# Designing a minibinder against a Pedobacter SMI1/KNR4 protein

The target was an SMI1/KNR4 family (SUKH-1) protein from Pedobacter.

Target sequence: MSRSLFAKKDIEELLHLLKRRKARVEHVDEVPVSDVHYLMYISAYEGVEVTPDIELFGYEKALKENRYIEENYPDLSLSLWMIGSSGQGDGWFLDRNSGFILFYDHDQGEYNEKSGFLSFQIGFLEFIQAAFLFQEFESLLEEDHSVEESEKLLKIGLDAINPIIFDLYPYKY

Starting binder sequence: SLEERIRKAAHAIAVRSRLVSRLAEKVQEAVNEGDYKEALASARVELNFTERVAKIIRDLIEKLREKLRQ

The two are predicted to dock like this:
Amino acid sequence: MSRSLFAKKDIEELLHLLKRRKARVEHVDEVPVSDVHYLMYISAYEGVEVTPDIELFGYEKALKENRYIEENYPDLSLSLWMIGSSGQGDGWFLDRNSGFILFYDHDQGEYNEKSGFLSFQIGFLEFIQAAFLFQEFESLLEEDHSVEESEKLLKIGLDAINPIIFDLYPYKY
Amino acid sequence: SLEERIRKAAHAIAVRSRLVSRLAEKVQEAVNEGDYKEALASARVELNFTERVAKIIRDLIEKLREKLRQ
């Protein structure tokens, strides 16, 4: 049982963990990104807080938040699409050109330059795979499972997705 | 909106504070058993979450001050 923890989940397994919308989005073409996994998510599934550090917006909230960015930061809106946020007020984005996940630390103040965004060099699928591993880790911390062992398993699981994730993730565990 | 950000911060604080409390118990248990590797791991993770909760609380205080000025 514990050996199946932190296993990388394929897209079908991940979507099974999400809540489906009652109706598919009619105008997904208003989402200006090409990442196929994000489009699968945003068109058919409800928003979700995977951990308090990673809320993934549903369609309506994503449009609302990105309209704000388009109105107030139009140059950034041309290259960025906000996909989520953290309880600290930090932002998660997709780079519209590269398809990579970006992170913005709110301590930098108002959005300013693209250089203020940390690139993870992973796409949406790997990001959501990692998000659910972080959720599993937090769940194990509430149980009688060893923290030392859980950290080792988390690192192994994240490395199986992409070894860059463990070092670049902005929140320490 | 400001109200939504306040609600989200308060939620994060509540969730993470319960986790910090559980981690403190794990530190105590590990120390009582003489398992200092586990105690160190638990204490380090506890500190990381505690620092993050403190940061969220400070940010929430600023947001609440702004809300009260409206």

All structures and outcomes described here were computed predictions, and none was measured in an experiment.

1. The binder mutant N48H/R52W/D59W ranked far lower than the starting design. W52 traded arginine's salt bridge with target D53 for a hydrogen bond, and W59 lost the bond to target H106. H48 still reached the target's C-terminal backbone, at Y171 and K172 instead of Y173. Losing the charge pair may have mattered, but the replacements were not tested separately.

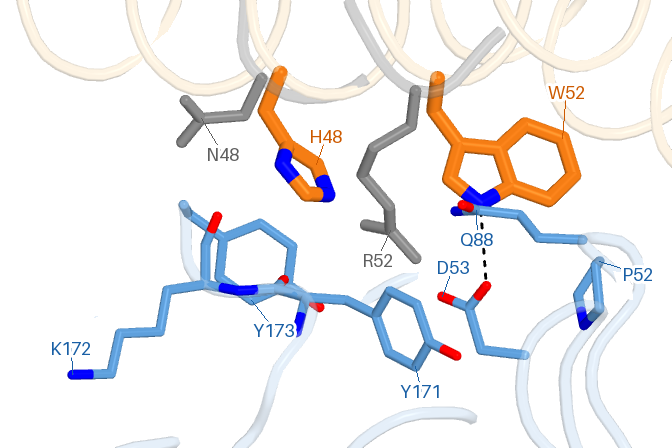
Binder replacements R52W and N48H are shown near target D53, Q88 and Y171 to Y173, with old side chains gray, new ones orange and target residues blue. These views use one predicted model apiece and draw its polar contacts as dashes; the description keeps to bonds found in a majority of the models.

2. A9L left predicted binding essentially unchanged. Alanine on the binder's first helix had only grazed target G87, and leucine did little more against G87 and Q88. The starting design was retained.

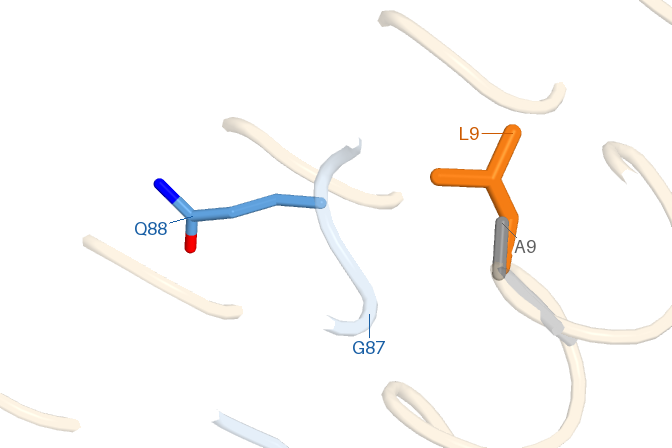
A9L is shown beside target G87 and Q88.

3. A12Y outperformed the start in silico and became the best design so far. Where alanine had rested against target G87 alone, tyrosine spread across P52, G87 and Q88 and hydrogen-bonded to Q88. A broad ring with a polar tip probably suited these loops, enough to offset losses elsewhere, including the salt bridge from binder R52 to target D53.

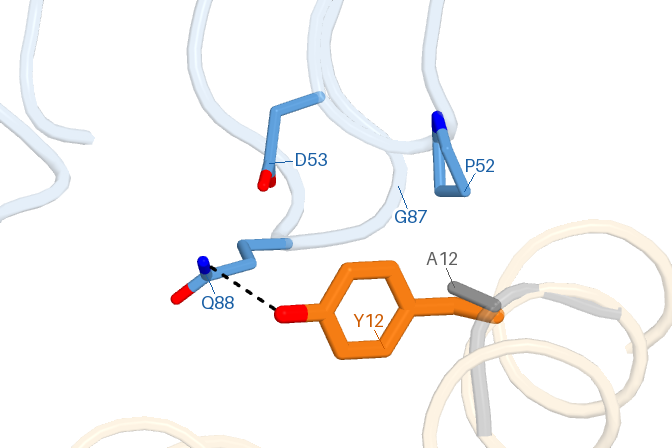
A12Y is shown with target P52, D53, G87 and Q88.

4. R44I was predicted to be harmless, but brought no gain and was not kept. Arginine on the binder's second helix had paired with target E151 and bonded to the backbone of Y173, whereas isoleucine found no lasting partner. Those interactions apparently contributed little.

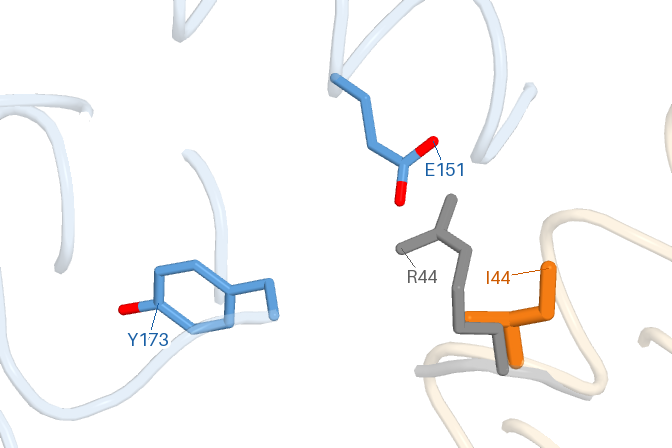
R44I is shown near target E151 and Y173.

5. A9L, now added to the A12Y design, ranked about level with it and was set aside. Leucine, like alanine, merely brushed target G87, so the extra hydrophobic bulk seemed to have little to cover.

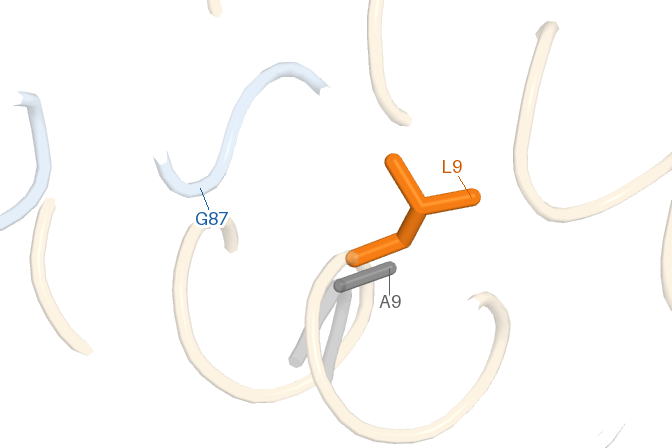
A9L is shown next to target G87.

6. With R16E, predicted binding was reduced. Arginine had formed salt bridges with target D53 and E138. Glutamate stayed against target P52 but gave up those bridges and put a negative charge near E138, making repulsion a likely cause.

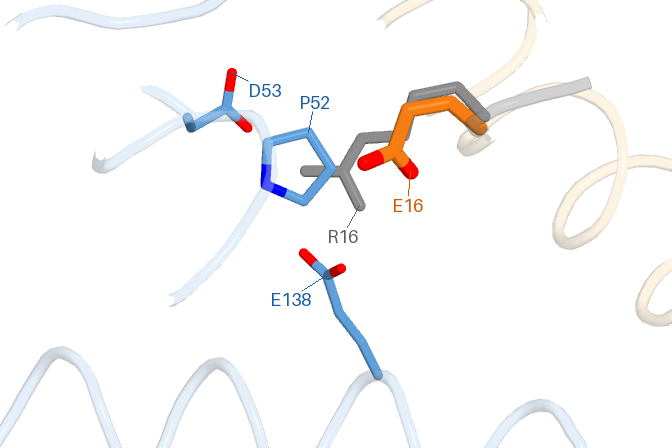
R16E is shown among target P52, D53 and E138.

7. R16Y/K37S/I56A ranked higher than the A12Y design and was carried forward. Y16 lay against target P52, D53 and E138, replacing arginine's salt bridges with hydrogen bonds to both acids. S37 bonded to target E148, which lysine had scarcely reached, while A56 lost isoleucine's contact with target Q88. No replacement could be credited alone, but a positive charge at binder position 16 appeared dispensable.

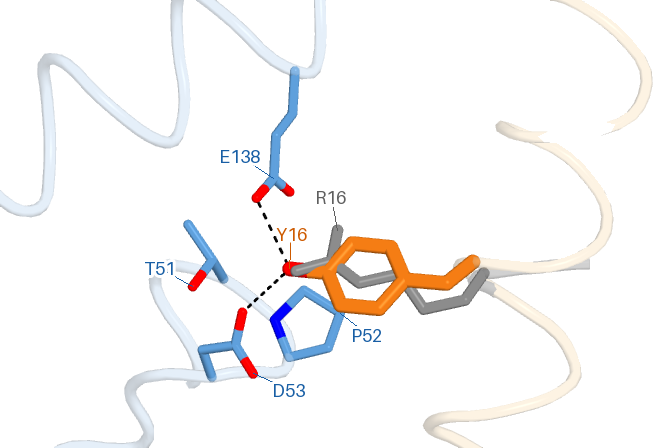
R16Y is shown with target T51, P52, D53 and E138.

8. L23Y/S37T/R44Y underperformed the best design so far by a wide margin in silico. Y23 kept leucine's contact with target L141, bonded to its backbone and reached V147. However, T37 lost the hydrogen bond to target E148, and Y44 the salt bridge to E151. Since that bridge had been expendable in R44I, the added bulk or the lost serine bond seemed a likelier cause.

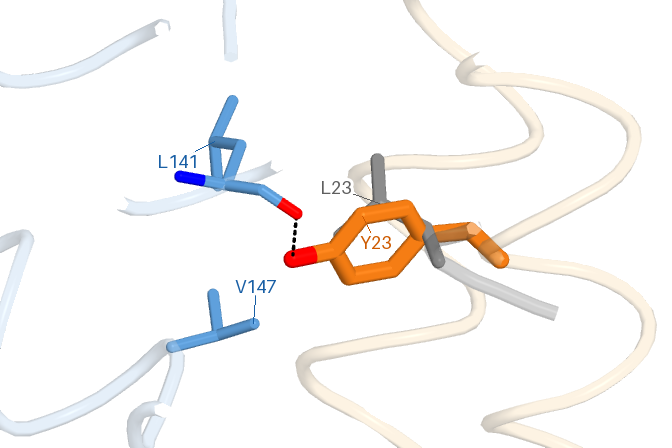
L23Y is shown beside target L141 and V147.

9. Y12N/R22F/N48V was predicted to be harmful. N12 preserved hydrogen bonds to target D53 and Q88 but lacked the ring's packing against them. F22 could not continue the salt bridge with target D144, and V48 lost the bond to the backbone of target Y173. Any of these losses could have contributed.

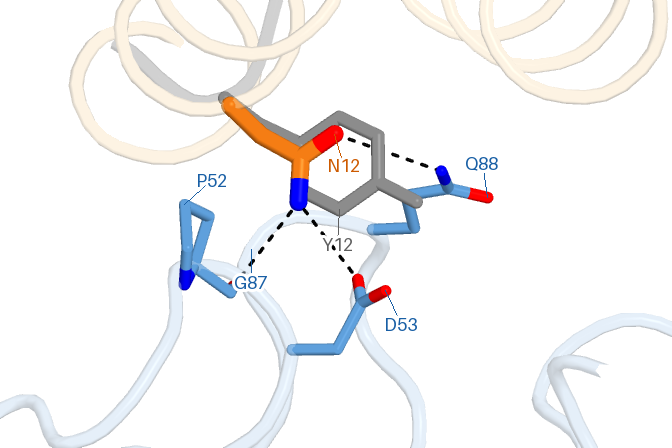
Y12N is shown with target P52, D53, G87 and Q88.

10. R52K made no appreciable difference to predicted binding and was not adopted. Lysine held the salt bridge with target D53 while giving up arginine's contacts with Y171 and the K172 backbone, suggesting that either basic side chain could serve here.

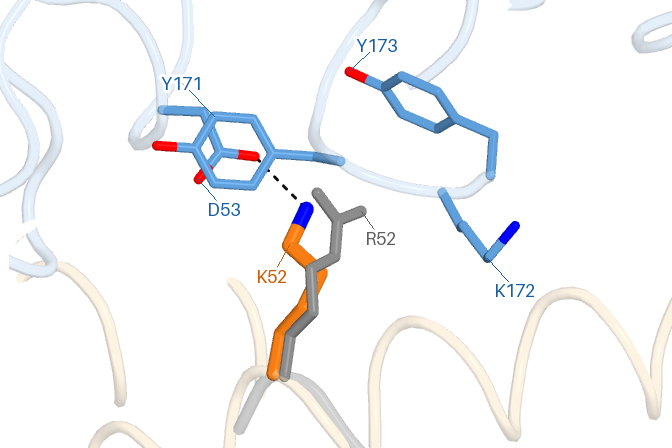
R52K is shown near target D53 and Y171 to Y173.

11. For E38Y/S42M/F49K, predicted binding was sharply reduced. Glutamate had hydrogen-bonded to target S146 and the backbone of V147 and E148, as a carboxylate often does at the start of a helix. Y38 exchanged that network for a backbone bond to target H145. M42 settled against target V147, while K49 abandoned phenylalanine's packing with target L141 and Y173 to pair with D53. The new contacts probably could not repay the lost helix cap and hydrophobic cover.

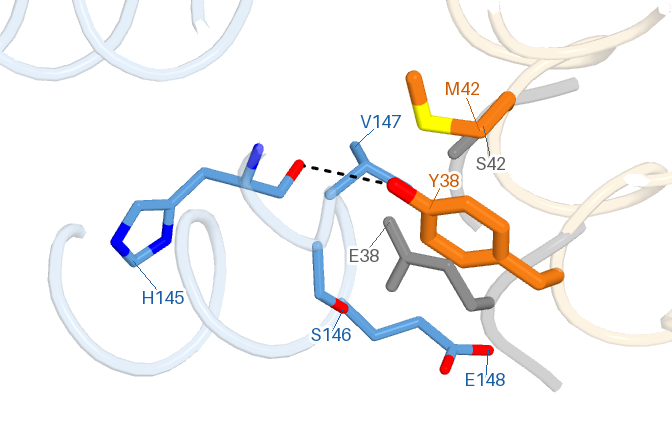
E38Y and S42M are shown alongside target H145 to E148.

12. A9K/L19I/R52K improved predicted binding and became the best design so far. K9 hydrogen-bonded to the backbone of target G87 and Q88, which neither alanine nor leucine had done there. I19 stayed on target L141 and E142 but left E138. K52 kept the bridge to target D53 and exchanged a backbone bond with K172 for one with Q88. Because R52K alone had been neutral, K9 was a plausible contributor, though it was never isolated.

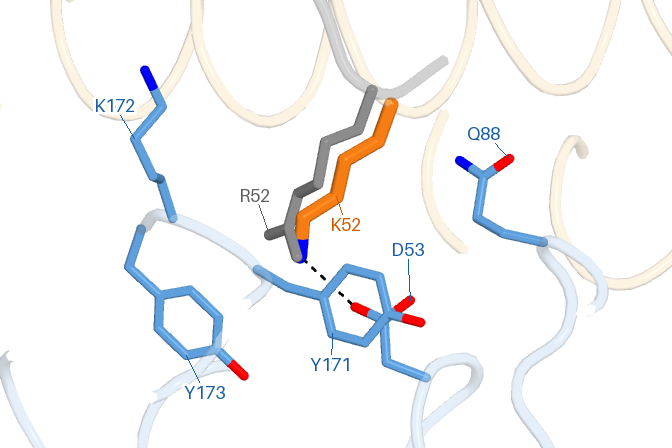
R52K is shown with target D53, Q88 and Y171 to Y173.

13. L23Y/S42R/R44Y ranked far lower. Y23 again reached target V147 and the L141 backbone, but binder I19 and K26 lost their packing against L141. R42, like serine, hardly met target V147, and Y44 lost the bridge to E151. This mutant shared both tyrosines with mutant 8, hinting at crowding around target L141 without clearing R44Y of blame.

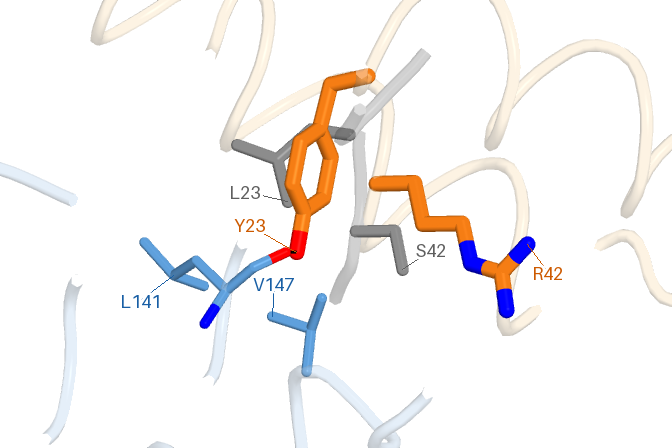
L23Y and S42R are shown near target L141 and V147.

14. Y12R underperformed in silico. Arginine gained a salt bridge with target D53 and still contacted P52, G87 and Q88, but tyrosine's packing against D53 disappeared, as did the bond from binder K9 to target G87. This single replacement suggested that the ring's fit mattered more here than complementary charge.

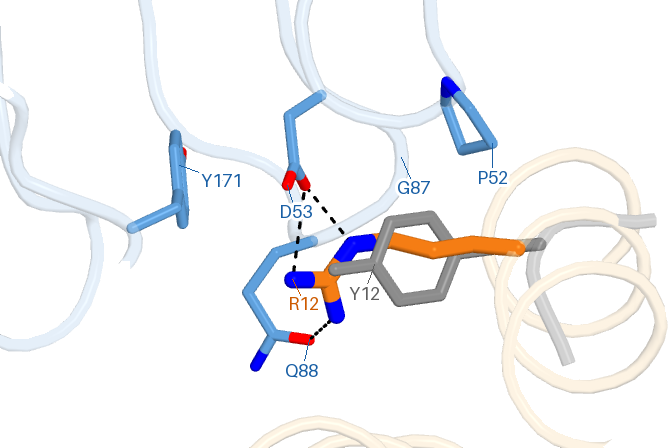
Y12R is shown among target P52, D53, G87, Q88 and Y171.

15. K26H/S42L/F49K was predicted to be very harmful. The shorter H26 kept a backbone bond to target E143 but lost lysine's hold on L141 and H145. L42 gained contact with target V147, and K49 again left L141 and Y173 for D53. As in mutant 11, a large drop accompanied both F49K and a bigger residue at binder position 42, so their effects could not be separated.

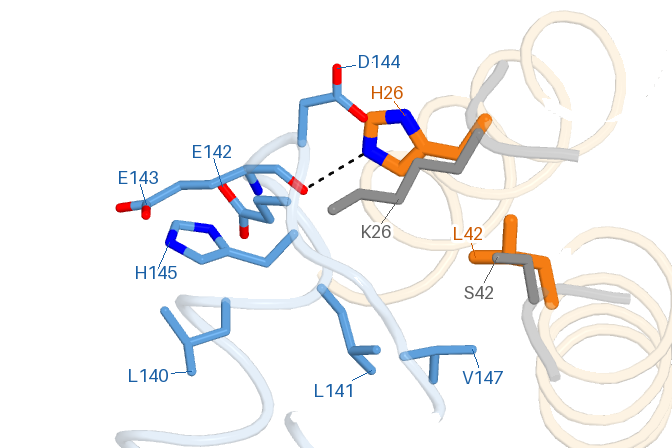
K26H and S42L are shown beside target L140 to H145 and V147.

16. Y12N/R22Y/K26F ranked far below the best design so far. The mutant could not be placed reliably on the target, so there were no new contacts to interpret. It removed the ring covering target P52 along with the basic side chains that had engaged the target's E143 to H145 loop, perhaps loosening separate anchors at once.

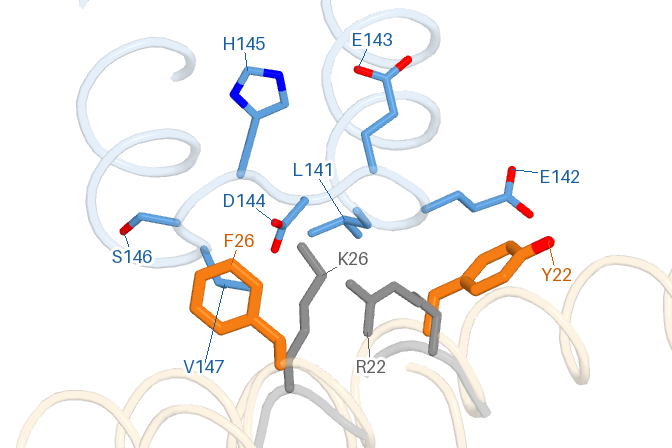
K26F and R22Y are shown near target L141 to V147, with the mutant superimposed on the earlier design's pose.

17. K8H/L23F/V45L reduced predicted binding. H8 lost lysine's salt bridge to target E55 and hydrogen bond to S85. F23 extended beyond target L141 to F137 and V147, while L45 retained only Y173 from valine's seat among target L141, V147, E151 and Y173. Either the lost polar contacts or a poorer hydrophobic fit could have been responsible.

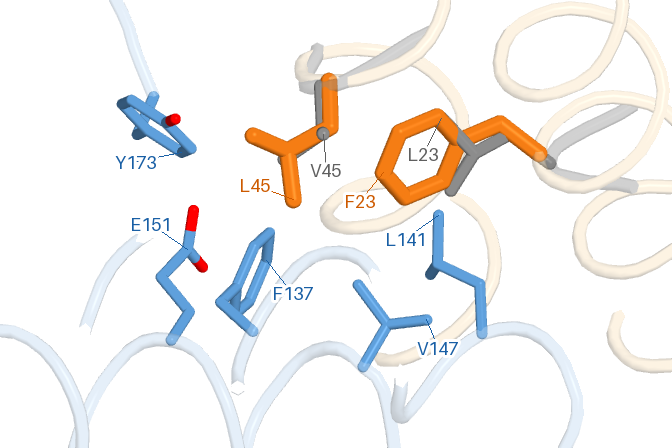
V45L and L23F are shown with target F137, L141, V147, E151 and Y173.

18. After R44K, predicted binding was about the same, and arginine was retained. Lysine did not sustain the salt bridge with target E151, which, as with R44I, suggested that this pair mattered little.

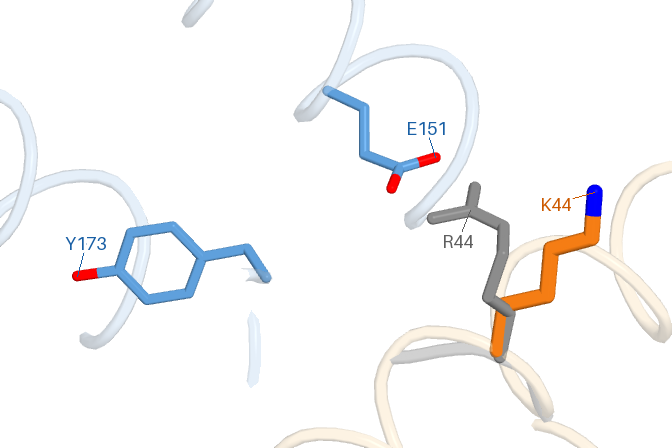
R44K is shown next to target E151 and Y173.

The best design overall was mutant 12, which carried A9K/A12Y/R16Y/L19I/K37S/R52K/I56A relative to the start. It ranked far higher than the starting design, and its interface was predicted with confidence.

Final binder sequence: SLEERIRKKAHYIAVYSRIVSRLAEKVQEAVNEGDYSEALASARVELNFTEKVAKAIRDLIEKLREKLRQ

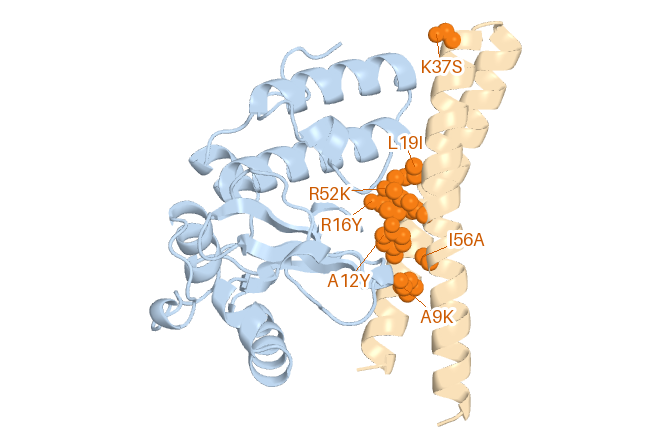
The whole final complex is shown with the target pale blue, the binder pale orange and the side chains that differ from the start as orange spheres.

On the binder's first helix, the predictions favored tyrosines at positions 12 and 16, covering target P52 while hydrogen-bonding to D53, Q88 and E138. The evidence was firmest for Y12, the only gain traced to a single replacement. Long basic side chains flanked them, with binder K8 and K9 reaching target E55 and the G87 and Q88 loop, and binder R22 and K26 holding the target's E143 to H145 loop.

Against target L141, V147 and Y173, the favored design placed hydrophobic binder residues I19, L23, V45 and F49. Around them, binder S37, E38 and N48 supplied hydrogen bonds, and lysine or arginine at position 52 paired with target D53. Most of these preferences rested on combined replacements. Binder position 44 tolerated isoleucine or lysine.

The predictions argued against an acid at binder position 16 and against trading Y12 for arginine, even for a new salt bridge. More tentatively, they disfavored aromatics at binder position 23, extra bulk at 42 or 45, a charge at 49, and rings in place of the side chains at 26 and 38 that bonded to the target's backbone.